# Shaping a minibinder against ribosomal protein L9

The target is 50S ribosomal protein L9 from the Parcubacteria group, a component of the large ribosomal subunit. Our sequence may cover just one domain.

Target sequence: MKISTTIEKTAEEELKKIQELASGIDGFEVTIQVKVGEEGQLFESINQQKISDKLKDSGFEVKKSQIDLPDPIKELGEFPVKINLEHNLEAEIKVIVAEEKI

The site spans a target helix, from about Glu8 to Gly24, the following loop with Asp26 and Gly27, and a strand from Leu89 to Lys94. A helical minibinder of 93 residues meets it with its second and third helices.

Starting binder: MDKEFEKLVEIYKELREIADELYEELGEKELVENVFKVADKKAEFWVRKFEEAVENGGSEEDKEWLKRRMANLVRISLLFIGALIRMIEEKNQ

Predicted structure:
Amino acid sequence: MKISTTIEKTAEEELKKIQELASGIDGFEVTIQVKVGEEGQLFESINQQKISDKLKDSGFEVKKSQIDLPDPIKELGEFPVKINLEHNLEAEIKVIVAEEKI
Amino acid sequence: MDKEFEKLVEIYKELREIADELYEELGEKELVENVFKVADKKAEFWVRKFEEAVENGGSEEDKEWLKRRMANLVRISLLFIGALIRMIEEKNQ
Repeated sequence: MKISTTIEKTAEEELKKIQELASGIDGFEVTIQVKVGEEGQLFESINQQKISDKLKDSGFEVKKSQIDLPDPIKELGEFPVKINLEHNLEAEIKVIVAEEKI
Repeated sequence: MDKEFEKLVEIYKELREIADELYEELGEKELVENVFKVADKKAEFWVRKFEEAVENGGSEEDKEWLKRRMANLVRISLLFIGALIRMIEEKNQ
């Protein structure tokens, strides 16, 4: 009776985590605006930390270690990026690197 | 429609029905509705995007990405069903 109640609360929390991971972040499009030089090169590359910070701005708590980005993004375009989640789940977001105009 | 993508959509729908049945047994209908509300909308969105890609000559890269999105919804549904089954087992102890 008492153990059963505790287990039910833990399972409900697991279901909510599955919802947050699965239904919220997968397929999310993140736009990062960057400055480019005269030859079209990026002034800075996009690393895991930048992506993590942008996801946090959108309400997703994702550590940079969860972001599968072996090499920083160094050009404009759209890049699918894997995010490692709990329960052997993966999400894949689309990182859109666009030119900043000032 | 691509045969592989259509199969994934069918599987998602079957898993969705199973989840509804398991939640009725637990009496947790509101939780099921909240969990799958976003997933159902994403499934509809991926179906629409896939149809657009087929009709408008989308790249094979885009089609494969959409297949991975739908496959991920299937995996998520399987994990959710597993959690529901564990809840039922604990309730019967």

Every structure and outcome here is computed, by comparing predicted interfaces, and none is measured. All mutations are in the binder. Each design is built on, and judged against, the best one so far, which we call the current lead.

## Around the end of the target helix

We begin in the third helix with Ile76Ser, which is computed to be neutral. Isoleucine packs against the target's Ala22 and Leu89, whereas serine hydrogen-bonds to its Gln19. The polar contact may offset the lost packing. The starting binder remains the current lead.

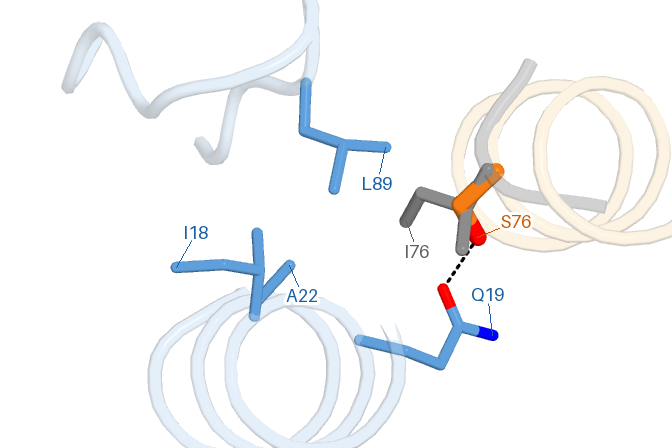
Ile76Ser beside target Gln19, Ala22 and Leu89, with the old side chain gray, the new one orange and target residues blue. Throughout, dashed lines are the polar contacts of just the one model drawn; the text follows the consensus of the predictions, so the two can differ.

Lys42Tyr, in the second helix, is computed to be strongly unfavorable. Lysine rests on target Ser23 and hydrogen-bonds to the backbone of Gly24 and Asp26. With tyrosine, the model cannot place the binder reliably. Carbonyls exposed at a helix end suit a flexible hydrogen-bond donor, and a rigid ring may fit poorly there.

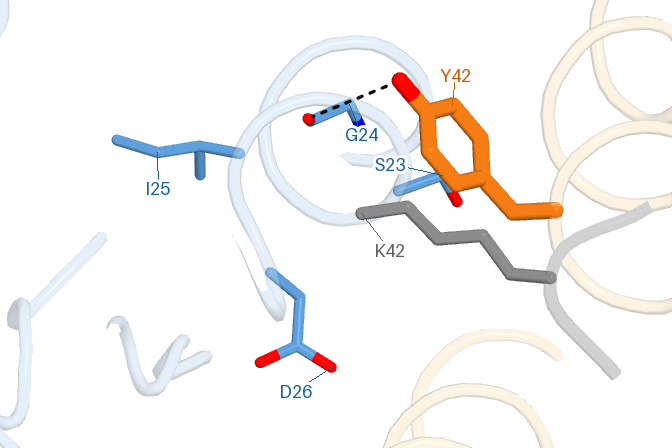
Lys42Tyr near target Ser23, Gly24 and Asp26.

Combining Tyr23Ser, Val38Leu and Trp65Arg is computed to be unfavorable. In the current lead, the binder's Tyr23 has no steady partner, Val38 touches target Ser23, and Trp65 lies against target Gly27 and Lys94. The new complex is too uncertain to read, and we cannot blame any one mutation.

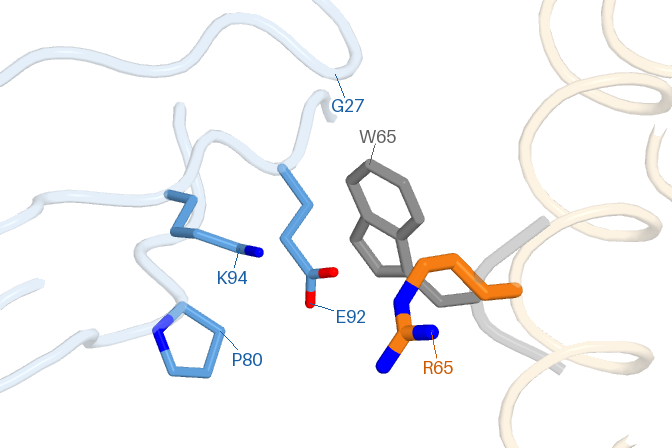
Trp65Arg near target Gly27, Glu92 and Lys94.

## Toward the start of the target helix

For Glu90Ala, late in the third helix, the computed effect is neutral. Glutamate leans on target Ile7, while alanine only grazes target Glu8. Elsewhere, binder Phe36 picks up target Gln19. This edge of the interface seems to ask little of the side chain, and the current lead stands.

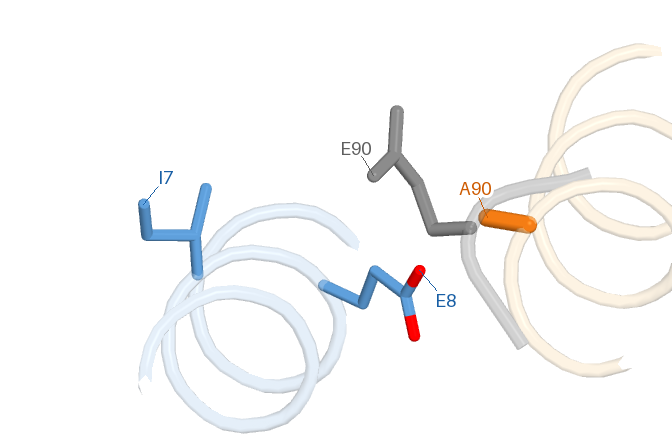
Glu90Ala beside target Ile7 and Glu8.

One turn back, Met87Glu is computed to be favorable. Methionine packs on target Ala11, whereas glutamate sits near the like charge of target Glu12, and binder Lys42 loses its packing on target Ser23. These contacts do not explain the gain. The design becomes the current lead, carrying Glu87 forward.

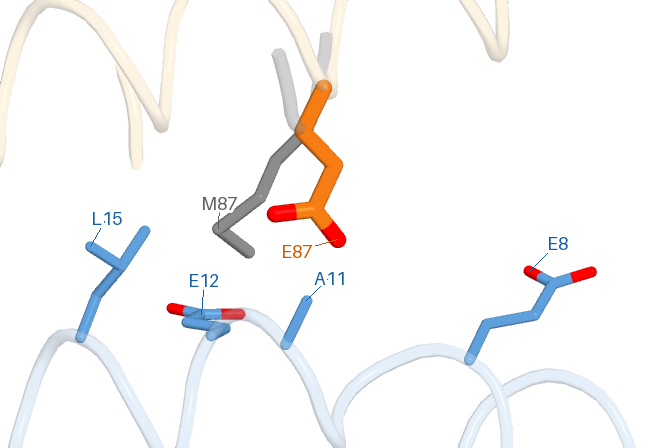
Met87Glu among target Glu8, Ala11, Glu12 and Leu15.

## The target's loop and neighboring strand

Together, Phe36Thr, Trp46Gln and Arg69Lys are computed to be very unfavorable. Beforehand, Phe36 packs on target Gln19, Trp46 covers target Asp26 and Gly27, and Arg69 forms salt bridges with target Asp26 and Glu92. Afterward, no dependable arrangement emerges. Aromatic surface is lost, and lysine may span the acids less well than arginine, but we cannot separate these effects.

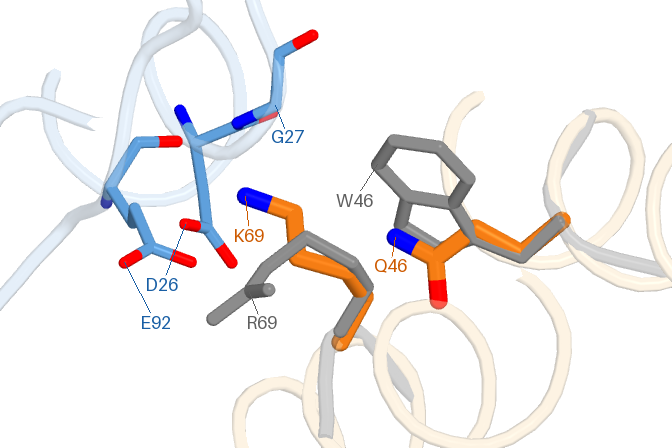
Arg69Lys and Trp46Gln, laid onto the earlier design's pose, near target Asp26, Gly27 and Glu92.

Ile76Tyr is computed to be favorable. Isoleucine now touches target Gln19, Ala22 and Leu89. Tyrosine packs against the target's Ala22, Ser23, Asp26 and Leu89, and hydrogen-bonds to its Glu90 backbone. Binder Leu73 gains target Ser23, although Asn72 gives up its own bond to that backbone and Trp65 its bond to target Glu92. A long ring with a polar tip plausibly links helix and strand as neither serine nor isoleucine can. Tyr76 joins the current lead.

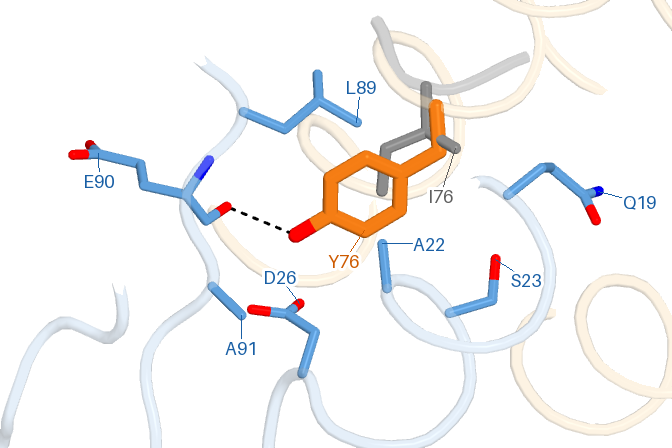
Ile76Tyr among target Ala22, Ser23, Asp26, Leu89 and Glu90.

With Asn72Arg, the design is computed to be strongly unfavorable. Asparagine packs against target Asp26 and hydrogen-bonds to it. Arginine forms a salt bridge there and reaches the backbone of target Glu90 and Ala91, which looks attractive. Yet binder Val38 loses target Glu20, and Leu79 loses target His87. Perhaps the longer side chain disturbs the wider fit, a reminder that extra local contacts need not improve a design.

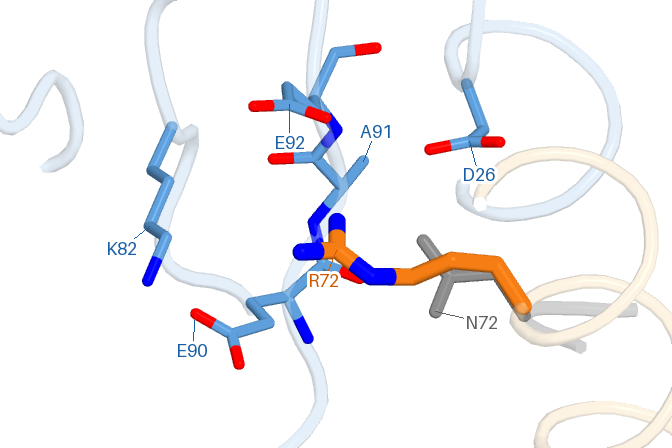
Asn72Arg beside target Asp26, Glu90 and Ala91.

Tyr76Leu is computed to be very unfavorable. Leucine keeps target Ala22 and Leu89 but loses Ser23, Asp26 and the bond to the Glu90 backbone, which binder Asn72 takes back. The binder shifts, and its Val35, Val38 and Leu73 lose contacts along the target helix. Hydrophobic character alone apparently cannot replace tyrosine's reach and hydroxyl, so Tyr76 stays.

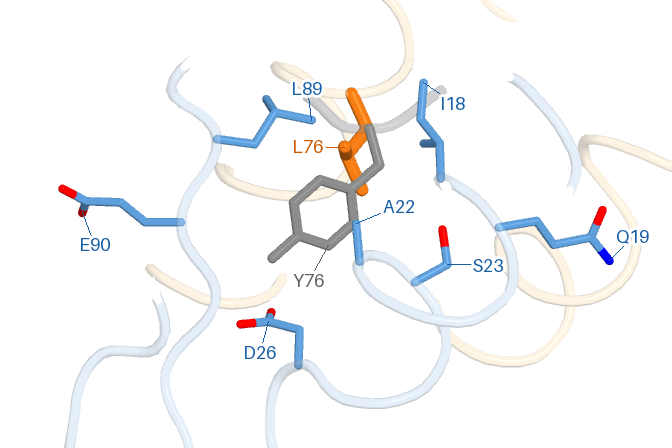
Tyr76Leu among target Ala22, Ser23, Asp26, Leu89 and Glu90.

## The binder's tail

Near the end of the third helix, Lys91Tyr is computed to be neutral. Neither side chain holds a steady contact with the target, so the ring presumably has nothing to pack against.

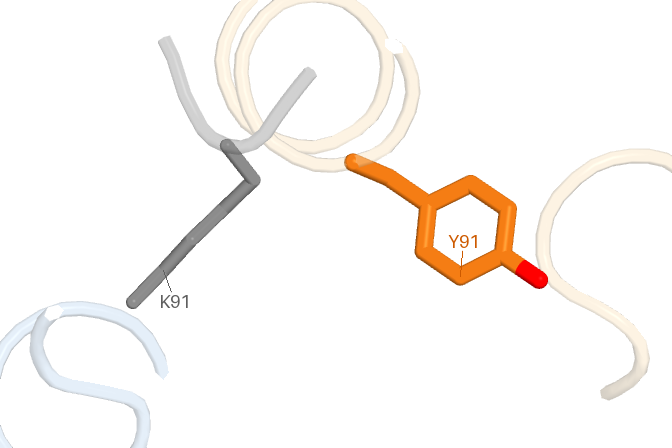
Lys91Tyr, with the old binder laid onto the new pose and no target residue close enough to draw.

The computed effect of Lys91Ile is also neutral. Isoleucine likewise finds no lasting partner. Elsewhere, binder Glu28 gains a salt bridge to target Lys9, while Val38 loses target Glu20. The current lead keeps Lys91.

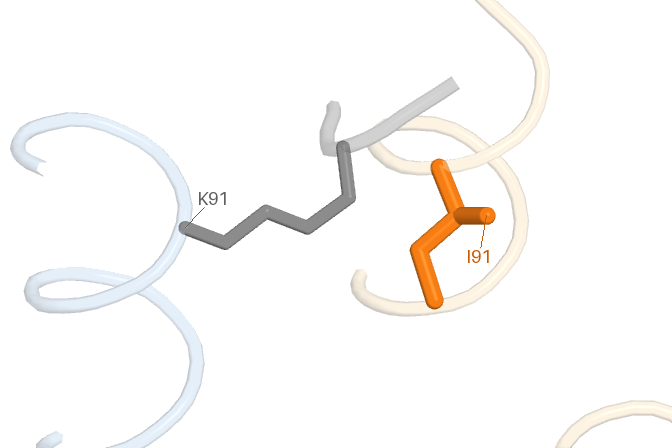
Lys91Ile, with the old binder laid onto the new pose and no target residue close enough to draw.

## Along the face of the target helix

Lys29Asp, Ala39Gln and Lys42Gln, made together, are computed to be favorable. In the loop before the second helix, Lys29 has no steady partner, but aspartate forms a salt bridge with target Lys16. Ala39 only brushes target Gln19 and Ser23, while glutamine hydrogen-bonds to both. Gln42 gives up lysine's backbone bonds to target Ser23, Gly24 and Asp26, and now just skims them.

Binder Leu31 also settles onto target Glu13 and Lys16, and Val32 onto Lys16, while Leu73 and Leu79 lose packing. The gain may come from a better-seated second helix, though no single mutation can take the credit. All three enter the current lead.

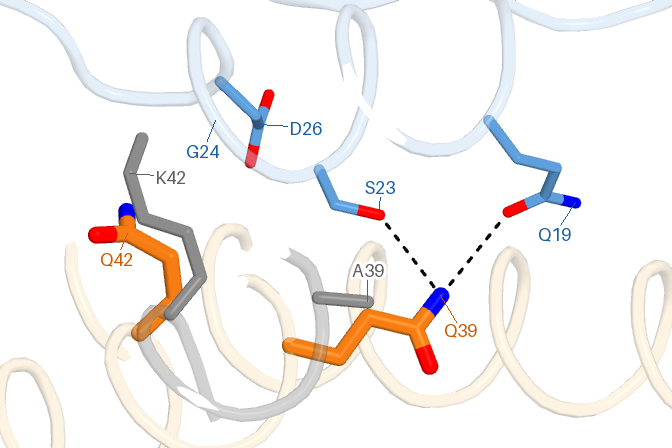
Lys42Gln and Ala39Gln beside target Gln19, Ser23, Gly24 and Asp26.

Back in the third helix, Glu90Val is computed to be neutral. Glutamate now sits near the target's acidic Glu8 and Glu12, and valine merely brushes Glu8. Removing that apparent repulsion changes little, consistent with the alanine result, and Glu90 stays.

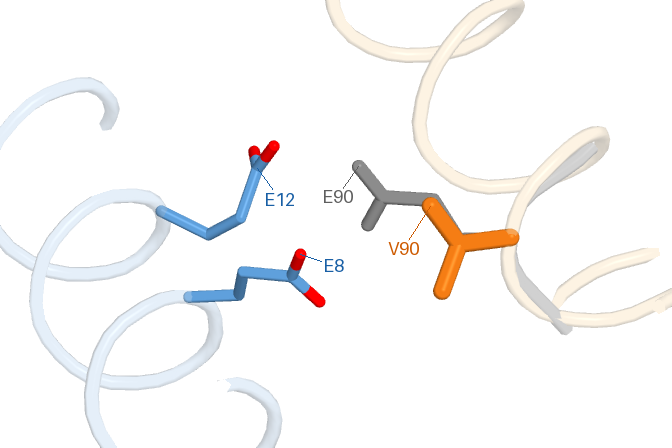
Glu90Val near target Glu8 and Glu12.

In the second helix, Asn34Ser is computed to be unfavorable. Asparagine hardly reaches target Glu20, whereas serine hydrogen-bonds to it. However, binder Val35, Val38 and Phe80 lose their packing on target Lys16, Glu20 and Leu15, respectively. The new bond may not repay those losses.

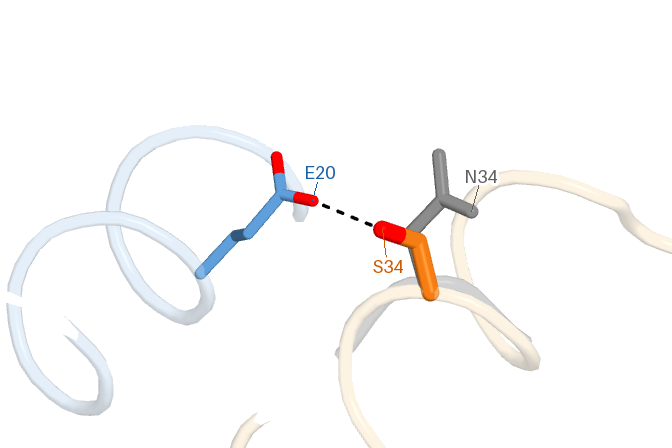
Asn34Ser beside target Glu20.

For Asn34Lys, too, the computed effect is unfavorable. Lysine packs on target Glu20 without forming a salt bridge. Binder Leu79 regains target Leu89, but Val38 again loses Glu20. Both replacements may crowd Val38 out, although that same contact vanishes harmlessly with Lys91Ile, so the explanation is incomplete. We keep Asn34.

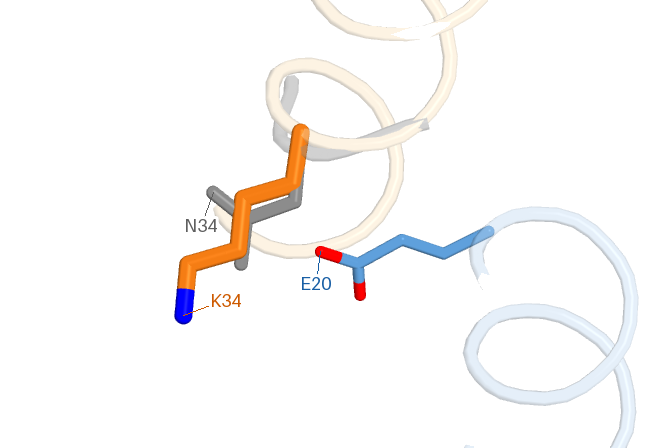
Asn34Lys beside target Glu20.

A design with Leu31Val, Val35Asn and Gln42Tyr is computed to be strongly unfavorable. In the current lead, Leu31 lies across target Glu13, Lys16 and Lys17, Val35 across target Lys16, Gln19 and Glu20, and Gln42 skims the helix end. The model now finds no trustworthy placement. Shorter or more polar residues may weaken this packing, and tyrosine at 42 has already fared badly alone, but their shares are unknown.

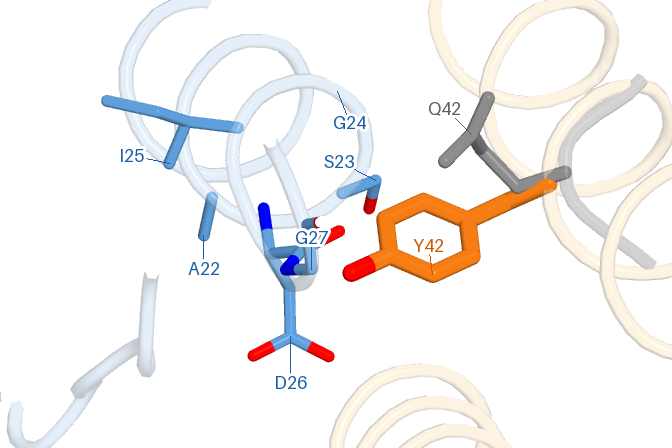
Gln42Tyr, laid onto the earlier design's pose, near target Ser23, Gly24 and Asp26.

## The target's strand and mid-helix

Making Trp65Val, Arg68Leu and Leu79Tyr together is computed to be very unfavorable. Trp65 spreads over target Gly27, Glu92, Ile93 and Lys94, Arg68 forms a salt bridge with target Glu92, and Leu79 lightly touches target Gln19, Asn88 and Leu89. The variant's position on the target is unresolved. Losing a broad ring and a complementary charge could explain this, but added bulk at 79 might also contribute.

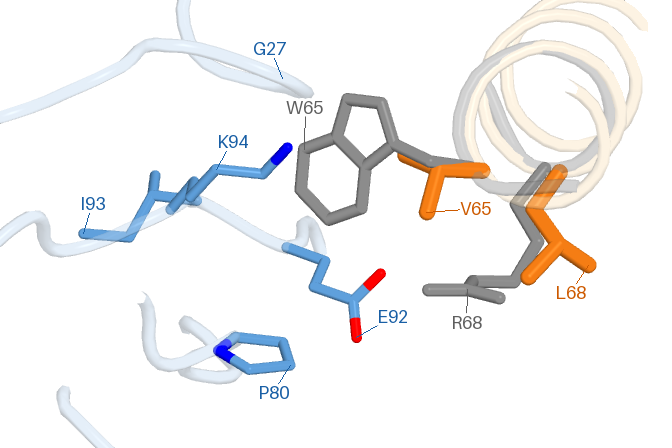
Trp65Val and Arg68Leu, laid onto the earlier design's pose, near target Gly27, Glu92, Ile93 and Lys94.

Gln39Ile is computed to be strongly unfavorable. Glutamine hydrogen-bonds to target Gln19 and Ser23, whereas isoleucine holds no steady contact. The binder slides: its Asp29 loses the salt bridge to target Lys16, Leu31 trades target Glu13 for Leu15, and Val32 leaves Lys16. New contacts from Val38 and Asn72 do not compensate. Glutamine's polar bonds therefore seem to keep the second helix in register, and Gln39 stays.

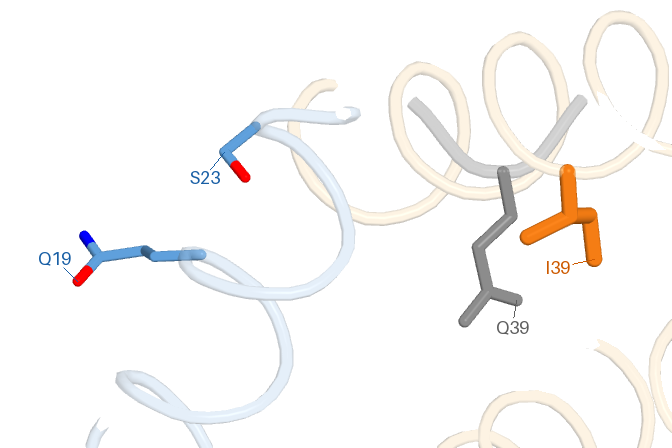
Gln39Ile beside target Gln19 and Ser23.

## What this target wants

The best design carries Lys29Asp, Ala39Gln, Lys42Gln, Ile76Tyr and Met87Glu. It is computed to be far more favorable than the start, with a confidently predicted interface, though whether it really binds is unknown.

Final binder: MDKEFEKLVEIYKELREIADELYEELGEDELVENVFKVQDKQAEFWVRKFEEAVENGGSEEDKEWLKRRMANLVRYSLLFIGALIREIEEKNQ

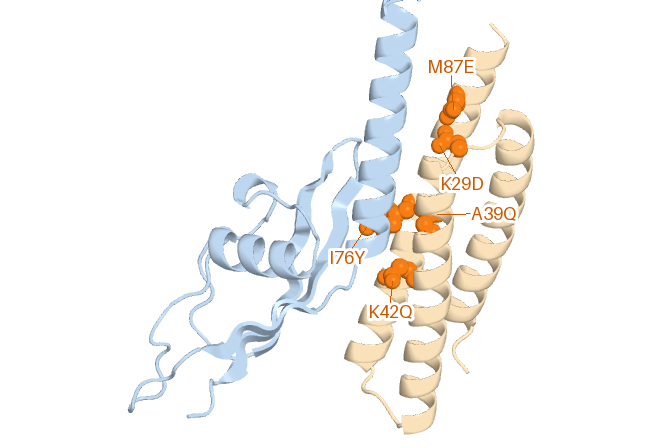
The final complex, with the target pale blue, the binder pale orange and side chains that differ from the start as orange spheres.

The predictions most clearly favor tyrosine at binder position 76, linking the target's helix and strand, and glutamine at 39, bonding to target Gln19 and Ser23. They prefer compact asparagine at 72 against target Asp26, and asparagine at 34. They also favor glutamate over methionine at 87, which in the final model forms a salt bridge with target Lys16.

Other features rest on grouped mutations or modelled contacts alone. Binder Asp29 pairs with target Lys16, while Arg68 and Arg69 meet the acidic patch of target Asp26 and Glu92. Nonpolar side chains at 31, 32, 35, 38, 80 and 83 line the target helix, and Trp46 and Trp65 cover target Gly27.

Binder positions 90 and 91 tolerate the replacements tried. The predictions argue against tyrosine at 42, arginine at 72, isoleucine at 39, serine or lysine at 34, and trading Tyr76 for leucine. Above all, they favor side chains that make their own contacts while keeping both binder helices seated on the target.